# Substitutions in a minibinder against a hemerythrin domain protein

The target was the hemerythrin HHE cation binding domain-containing protein from Corynebacterium.

Target sequence: MEALRRHIYLEEEIVFPHLQRGTLMMPLMVMREEHGQLWQRIDAHAESVQNQSGEPNKVEEICPEILALLDRHNQKEEPIIYPHMDADLSSDDQEKIRDLLAGGAMPSDWVCEAMR

Starting binder sequence: MSLEEEIKKVIEEELEKVSKLLDKILGEEEIKSSPNLIFARAYIFDLKALKELLDSAIKVPASSEKLLKKILKVAKKVKKGVEAVIEAQEKLEQ

In silico complex, binder last:
Amino acid sequence: MEALRRHIYLEEEIVFPHLQRGTLMMPLMVMREEHGQLWQRIDAHAESVQNQSGEPNKVEEICPEILALLDRHNQKEEPIIYPHMDADLSSDDQEKIRDLLAGGAMPSDWVCEAMR
Amino acid sequence: MSLEEEIKKVIEEELEKVSKLLDKILGEEEIKSSPNLIFARAYIFDLKALKELLDSAIKVPASSEKLLKKILKVAKKVKKGVEAVIEAQEKLEQ
């Protein structure tokens, strides 16, 4: 689930700071809350996989929850958040995104804002 | 084709499409700010996450067909998003 953690990091640290204004304040707050819900289930999934206890019910419970949250989250990002990216990303921001896509630097102790 | 193979095929095909889109846009001499770059990058992470969910699901001895069908359903929605972003980028280039 590292890819989904990196997706959340990209949004909270790189994308959302450019959008925190006016009519987007409430949608961004909803997105951050959904990130917290995703983060909790990502942690539960990682623990389930690490324990290798043969607990099929945990995977059968956790994976559908992640899928539902991801689907609902994407349905809000795509029409509401992303079309309002009218602020230029700096060359530094674009480099950070490129590094994240290549599996690069995300701080190991970083957690999404709702989990702080 | 099994559900596992069908899910893998969707994920791999869409990763290829969106990676080619990124290469095309970033292959320009000047990088332009575009929401299509953000969508493409986000979809790459989503497709990789779906692959990780699939990998964990198939390791469970009693993984249900219902779980695999849910993974496929979300993968197909991401596929529709990838197609929409590709179409939107083509319109910007006209």
């Amino acid at each position: 689930m590292e890819a989904l953690r990196r997706h959340i990091y990209l949004e909270e640290e790189i994308v959302f700071p450019h959008l925190q204004r006016g009519t987007l304040m409430m949608p961004l707050m909803v997105m951050r809350e959904e990130h917290g819900q995703l983060w909790q289930r990502i942690d539960a999934h990682a623990e389930s996989v690490q324990n290798q206890s043969g607990e099929p019910n945990k995977v059968e419970e956790i994976c559908p929850e992640i899928l539902a949250l991801l689907d609902r989250h994407n349905q809000k990002e795509e029409p509401i958040i992303y079309p309002h990216m009218d602020a230029d990303l700096s060359s530094d921001d674009q480099e950070k995104i490129r590094d994240l896509l290549a599996g690069g630097a995300m701080p190991s102790d970083w957690v999404c804002e709702a989990m702080r | 084709m099994s559900l596992e193979e069908e899910i893998k095929k969707v994920i791999e095909e869409e990763l290829e499409k969106v990676s080619k889109l990124l290469d095309k846009i970033l292959g320009e001499e000047e990088i332009k700010s575009s929401p299509n770059l953000i969508f493409a990058r986000a979809y790459i992470f989503d497709l990789k996450a779906l692959k990780e969910l699939l990998d964990s699901a198939i390791k469970v001895p009693a993984s249900s067909e219902k779980l695999l069908k849910k993974i496929l359903k979300v993968a197909k929605k991401v596929k529709k998003g990838v197609e929409a972003v590709i179409e939107a980028q083509e319109k910007l280039e006209q």

All structures and binding outcomes described here were computed rather than measured.

## Val60Ala

Val60Ala appeared to have no effect on predicted binding. In a binder loop, valine had touched target Pro56 and Val59, while alanine reached only Val59. The proline contact seemed dispensable, and the starting design remained the current lead.

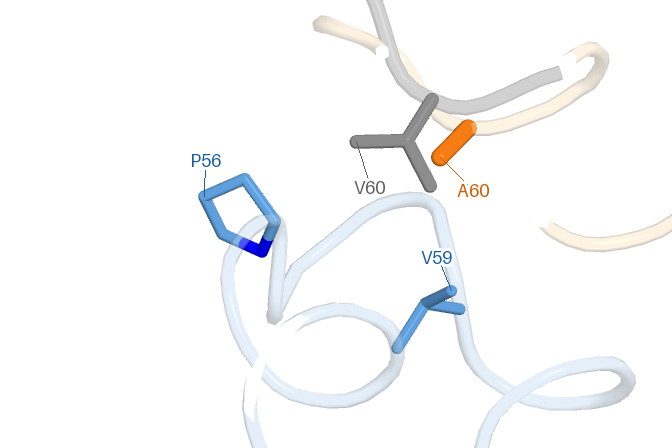
Val60Ala beside target Pro56 and Val59, with the old side chain gray, the new one orange and target residues blue. Only one of the repeated predictions is pictured each time, with dashes for its possible hydrogen bonds; the text follows the consensus of the predictions, so the two can differ.

## Phe39Tyr

Phe39Tyr likely left complex formation unaffected in the model. Both rings, on binder helix 2, lay against target Glu78 and Tyr82. Tyrosine added a hydrogen bond to the Glu78 backbone, perhaps offset by the loss of one between binder Lys48 and target Leu101. Phenylalanine stayed.

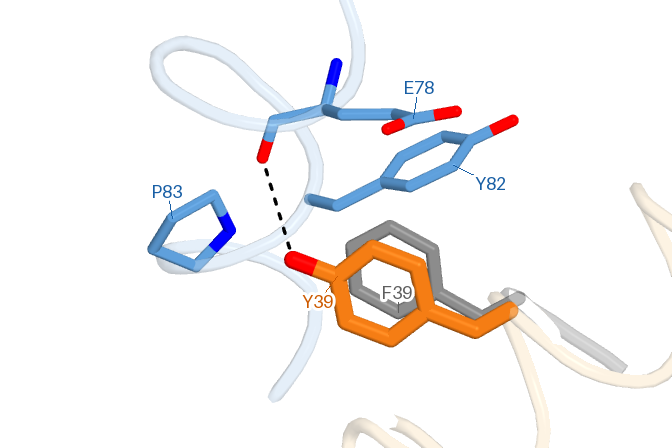
Phe39Tyr with target Glu78, Tyr82 and Pro83.

## Lys77Asn

Given Lys77Asn, predicted binding stayed level. On binder helix 3, a salt bridge to target Asp71 became a hydrogen bond, suggesting that a neutral polar partner could serve this acid too. The current lead kept lysine.

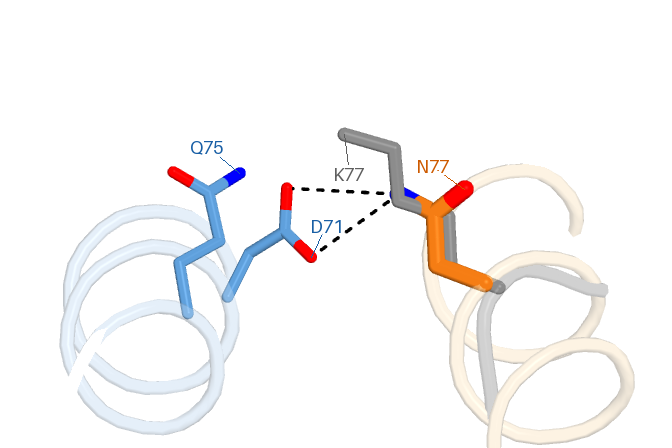
Lys77Asn with target Asp71 and Gln75.

## Pro35Trp and Leu53His

The variant with Pro35Trp and Leu53His was predicted to bind far worse and was discarded. On binder helix 2, Pro35 had grazed target Tyr82 and Met85, while Leu53 had nestled among target Met1, Cys63, Ile66 and Leu67. The variant could not be placed reliably, so its contacts were unknown. Polar histidine may have suited that nonpolar patch poorly, but the bulky tryptophan could also have been responsible.

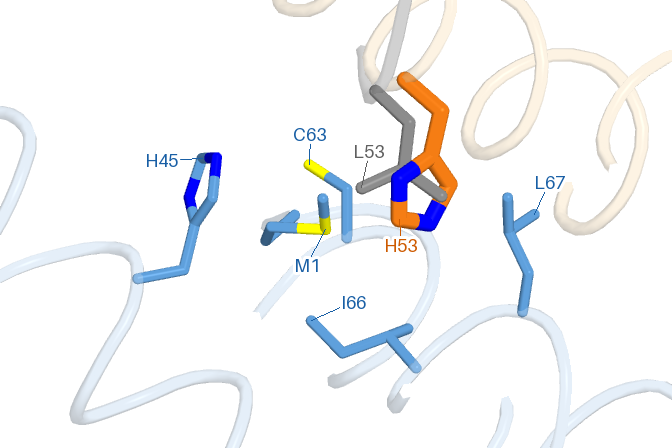
Leu53His with target Met1, Cys63, Ile66 and Leu67.

## Arg41Ile

Arg41Ile appeared to improve predicted binding greatly, and this variant became the current lead. Arginine, on binder helix 2, had rested against target Ile97 and Leu101. Isoleucine kept both contacts and added target Leu10. These hydrocarbon neighbors offered nothing to balance a charge, so a branched nonpolar residue probably cost less to bury. Binder Leu22, Ile31 and Ser33 also gained contacts, although Ile44 and Phe45 lost some.

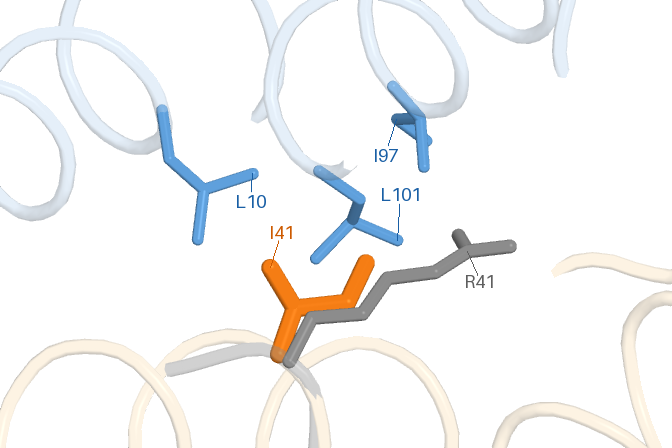
Arg41Ile with target Leu10, Ile97 and Leu101.

## Leu50Arg and Ile71Thr

Leu50Arg with Ile71Thr was predicted to strongly disfavor complex formation, and neither was kept. Leu50, on binder helix 2, had only brushed target Leu67. Arginine lay against target Leu67 and Leu70 and formed a salt bridge with Asp71. On helix 3, threonine lost isoleucine's contact with target Leu67. The salt bridge may not have repaid the cost of putting polar groups over leucines, though neither substitution was tested alone.

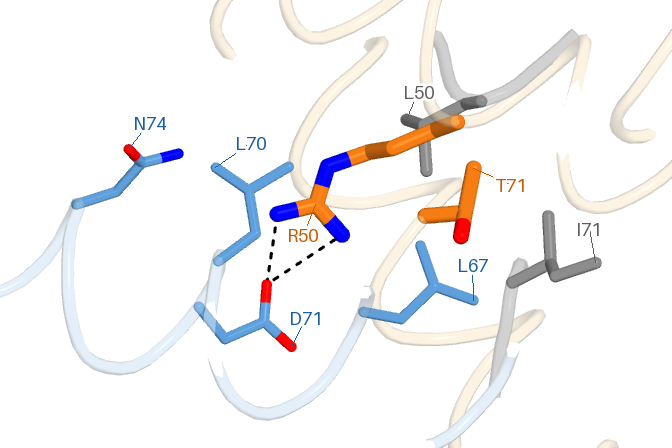
Leu50Arg and Ile71Thr with target Leu67, Leu70, Asp71 and Asn74.

## Phe45Ile and Leu67Asn

With Phe45Ile and Leu67Asn, predicted binding dropped sharply, and the current lead stood. Phe45, on binder helix 2, had covered target Arg6, His7 and Leu100, whereas isoleucine met His7 and Leu101. Binder Leu67, on helix 3, had touched target Cys63 and Pro64. Asparagine gave up the proline and hydrogen-bonded to target Glu60. Lost nonpolar packing at either site could explain the drop.

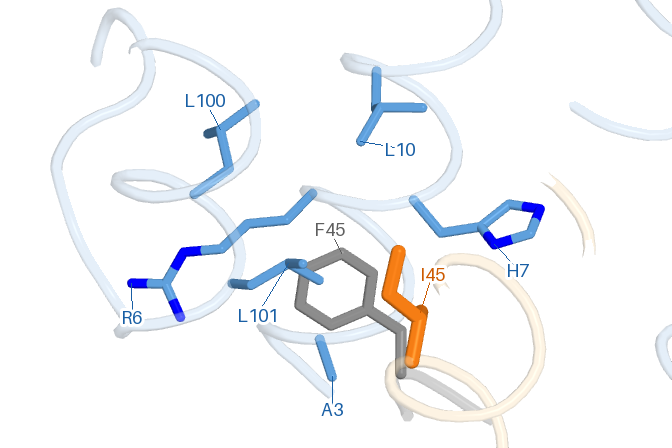
Phe45Ile with target Arg6, His7, Leu100 and Leu101.

## Ile44Tyr and Val74Met

The variant with Ile44Tyr and Val74Met was predicted to bind better and became the current lead. Ile44, on binder helix 2, had scarcely reached target Leu101, but tyrosine leaned against it and hydrogen-bonded to its backbone. On helix 3, methionine extended valine's contact with target Leu67 to Leu70 and Asp71. Longer reach plausibly helped, although the two contributions could not be separated.

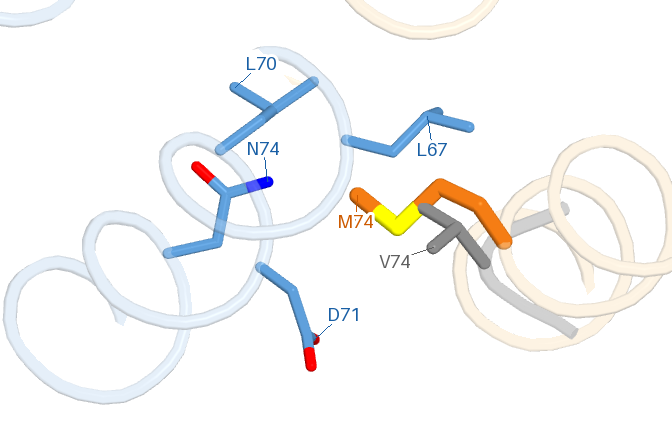
Val74Met with target Leu67, Leu70, Asp71 and Asn74.

## Tyr44Asn and Ala49Tyr

Tyr44Asn with Ala49Tyr appeared to leave predicted binding unchanged, and neither was carried forward. Asparagine still touched target Leu101 but lost the hydrogen bond. Farther along binder helix 2, Tyr49 spread across target Met1, Leu4 and Leu70, where alanine had met only Leu4. A gain and a loss may have cancelled.

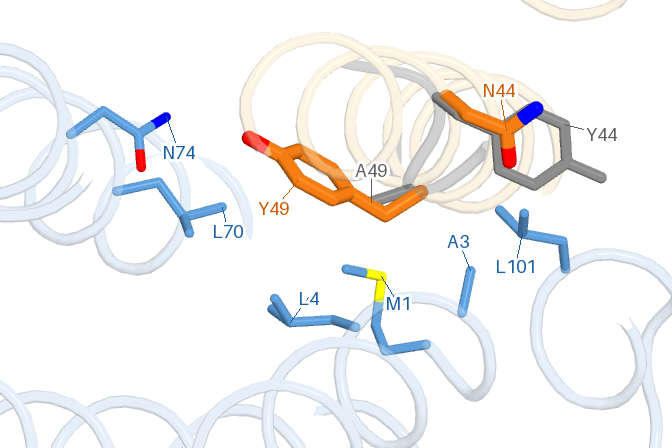
Ala49Tyr and Tyr44Asn with target Met1, Leu4, Leu70 and Leu101.

## Pro35Met and Leu53Val

Pro35Met with Leu53Val likely left modelled complex formation unaffected, so the current lead was retained. Methionine kept proline's contact with target Pro83, adding Tyr82 and a backbone hydrogen bond with Met85. The shorter valine held target Met1 and Cys63 but lost Ile66 and Leu67. New contacts around binder Ser34 and Met35 may have compensated.

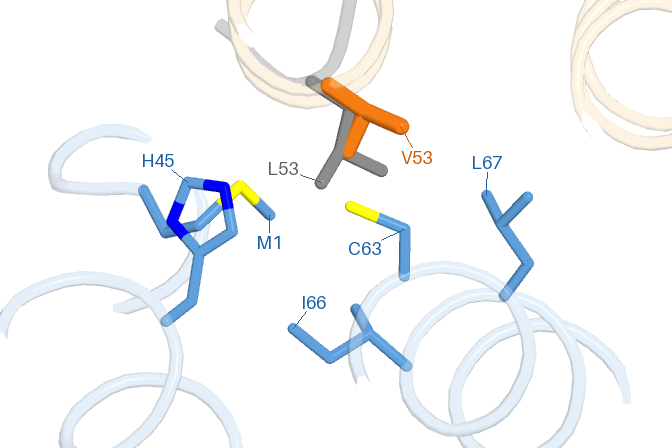
Leu53Val with target Met1, Cys63, Ile66 and Leu67.

## Pro35Phe and Glu52Tyr

Given Pro35Phe and Glu52Tyr, predicted binding dropped, and the pair was set aside. Phenylalanine touched target Tyr82 in place of Pro83. Glu52, on binder helix 2, had hydrogen-bonded to the backbone of target Met1, Glu2 and Ala3, while tyrosine merely lay against Met1 and His45. A carboxylate suits the exposed amides at the start of a helix, so its removal was a plausible, though unisolated, cause.

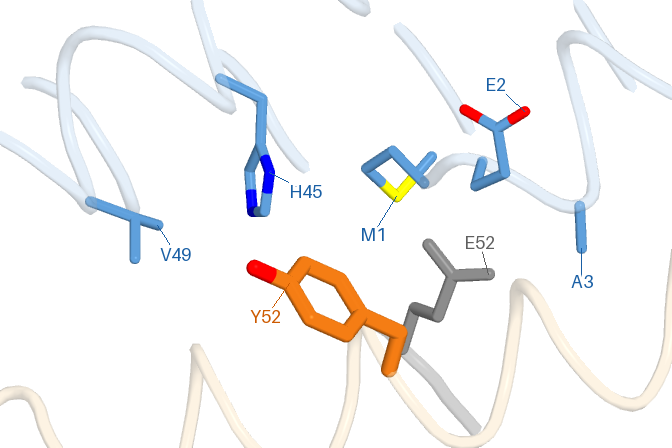
Glu52Tyr with target Met1, Glu2, Ala3 and His45.

## Glu52Asp and Lys70Glu

The variant with Glu52Asp and Lys70Glu was predicted to bind about as well and was not adopted. The shorter aspartate hydrogen-bonded only to the backbone of target Met1, which perhaps sufficed. Position 70, on binder helix 3, only skimmed target Pro64 and Leu67 with either charge.

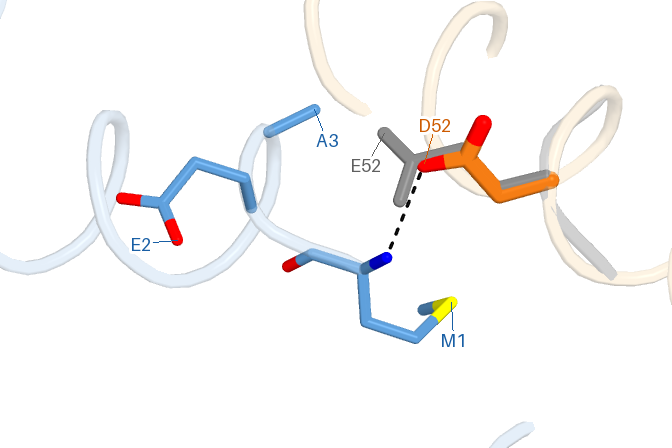
Glu52Asp with target Met1, Glu2 and Ala3.

## Leu67Val and Lys77His

Leu67Val with Lys77His appeared to impair predicted binding, and both were dropped. Valine retained contact with target Glu60 and Pro64 but fell short of Cys63. Histidine lost the salt bridge to target Asp71 and, unlike the earlier asparagine, made no lasting contact in its place. Either loss could have mattered.

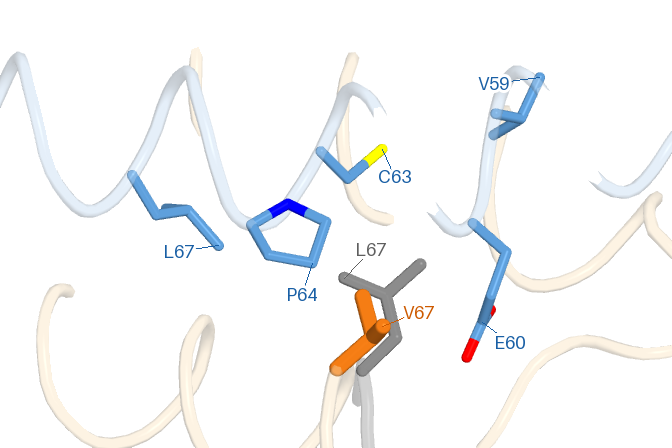
Binder Leu67Val with target Glu60, Cys63 and Pro64.

## Leu53Trp

Leu53Trp likely disfavored complex formation in the model, so leucine stayed. Tryptophan added contacts with target Leu4 and Leu70 while losing Cys63. Binder Ser56 also lost its hydrogen bond to target His45, and binder Met74 parted from target Leu67. The large, rigid ring may have disturbed the surrounding fit.

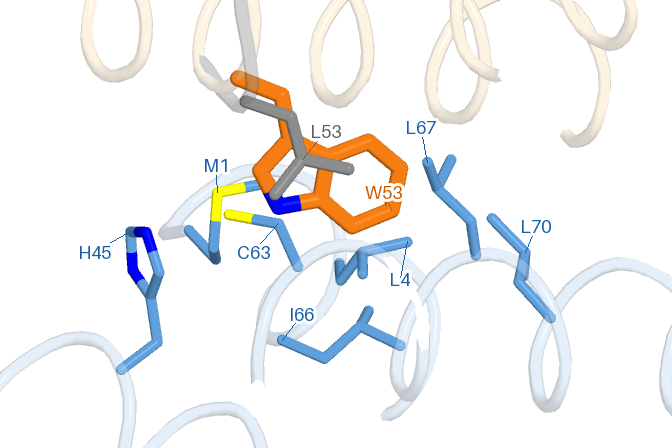
Leu53Trp with target Leu4, His45, Cys63, Leu67 and Leu70.

## Ser33Ala and Leu53Met

With Ser33Ala and Leu53Met, predicted binding rose, and this variant became the current lead. In a binder loop, serine had hydrogen-bonded to the backbone of target Asp86. Alanine tucked against target Met85 and Leu89, while its backbone bonded to those of Asp86 and Ala87. Nearby, binder Ile31 gained a backbone hydrogen bond with target Leu89, and binder Lys32 a salt bridge with target Asp86. Methionine kept leucine's partners. The contacts thus pointed to the loop, but a better fit by flexible methionine could not be excluded.

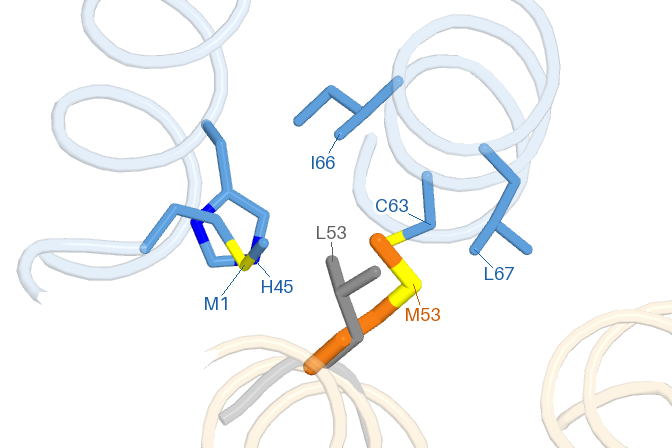
Leu53Met with target Met1, Cys63, Ile66 and Leu67.

## Lys70Ala

The Lys70Ala variant was predicted to bind about as well, and lysine was kept. Marginal contact with target Pro64 and Leu67 shrank to Leu67 alone, consistent with a peripheral position. Binder Lys32 lost its salt bridge to target Asp86 without evident cost.

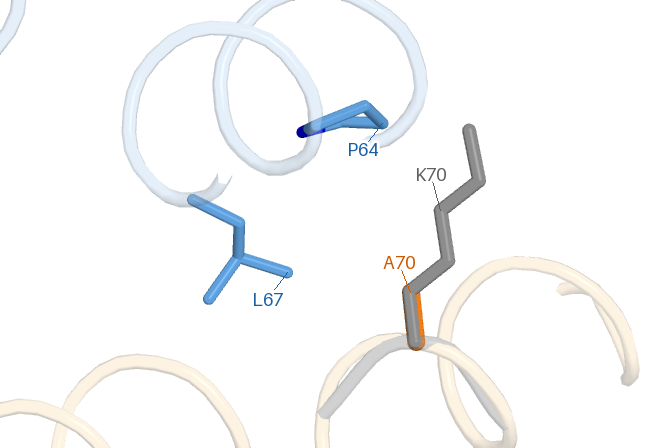
Lys70Ala with target Pro64 and Leu67.

## What the predictions favored

The best design carried Ser33Ala, Arg41Ile, Ile44Tyr, Leu53Met and Val74Met, and was predicted to bind far better than the start.

Final binder sequence: MSLEEEIKKVIEEELEKVSKLLDKILGEEEIKASPNLIFAIAYYFDLKALKEMLDSAIKVPASSEKLLKKILKMAKKVKKGVEAVIEAQEKLEQ

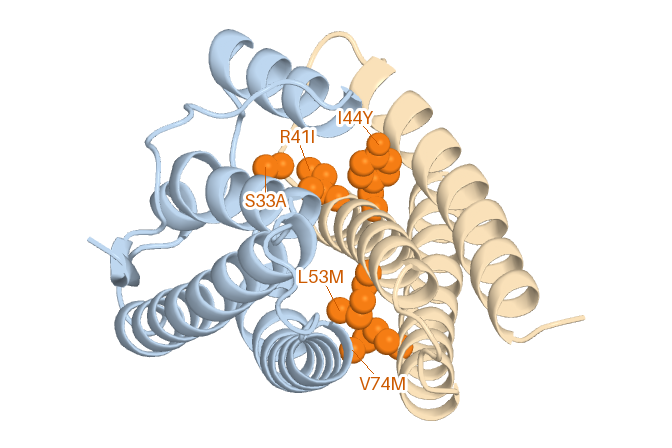
The final complex, with the target pale blue, the binder pale orange and side chains that differ from the start as orange spheres.

The predictions favored a largely nonpolar face on binder helix 2, most clearly isoleucine at position 41, facing target Leu10. Binder position 53 suited a medium-sized nonpolar residue such as leucine or methionine. Paired substitutions gave less direct support for aromatic Tyr44 and Phe45, nonpolar Leu67 and Met74 on helix 3, and a small Ala33 in the loop. They also favored an acid at binder position 52 for the target's amino-terminal backbone, and a partner at 77 for target Asp71.

Binder positions 39, 60 and 70 tolerated the changes tried. The predictions argued against arginine at 41 and tryptophan at 53 and, less directly, against polar residues at 50, 53, 67 and 71 or smaller ones at 45 and 67.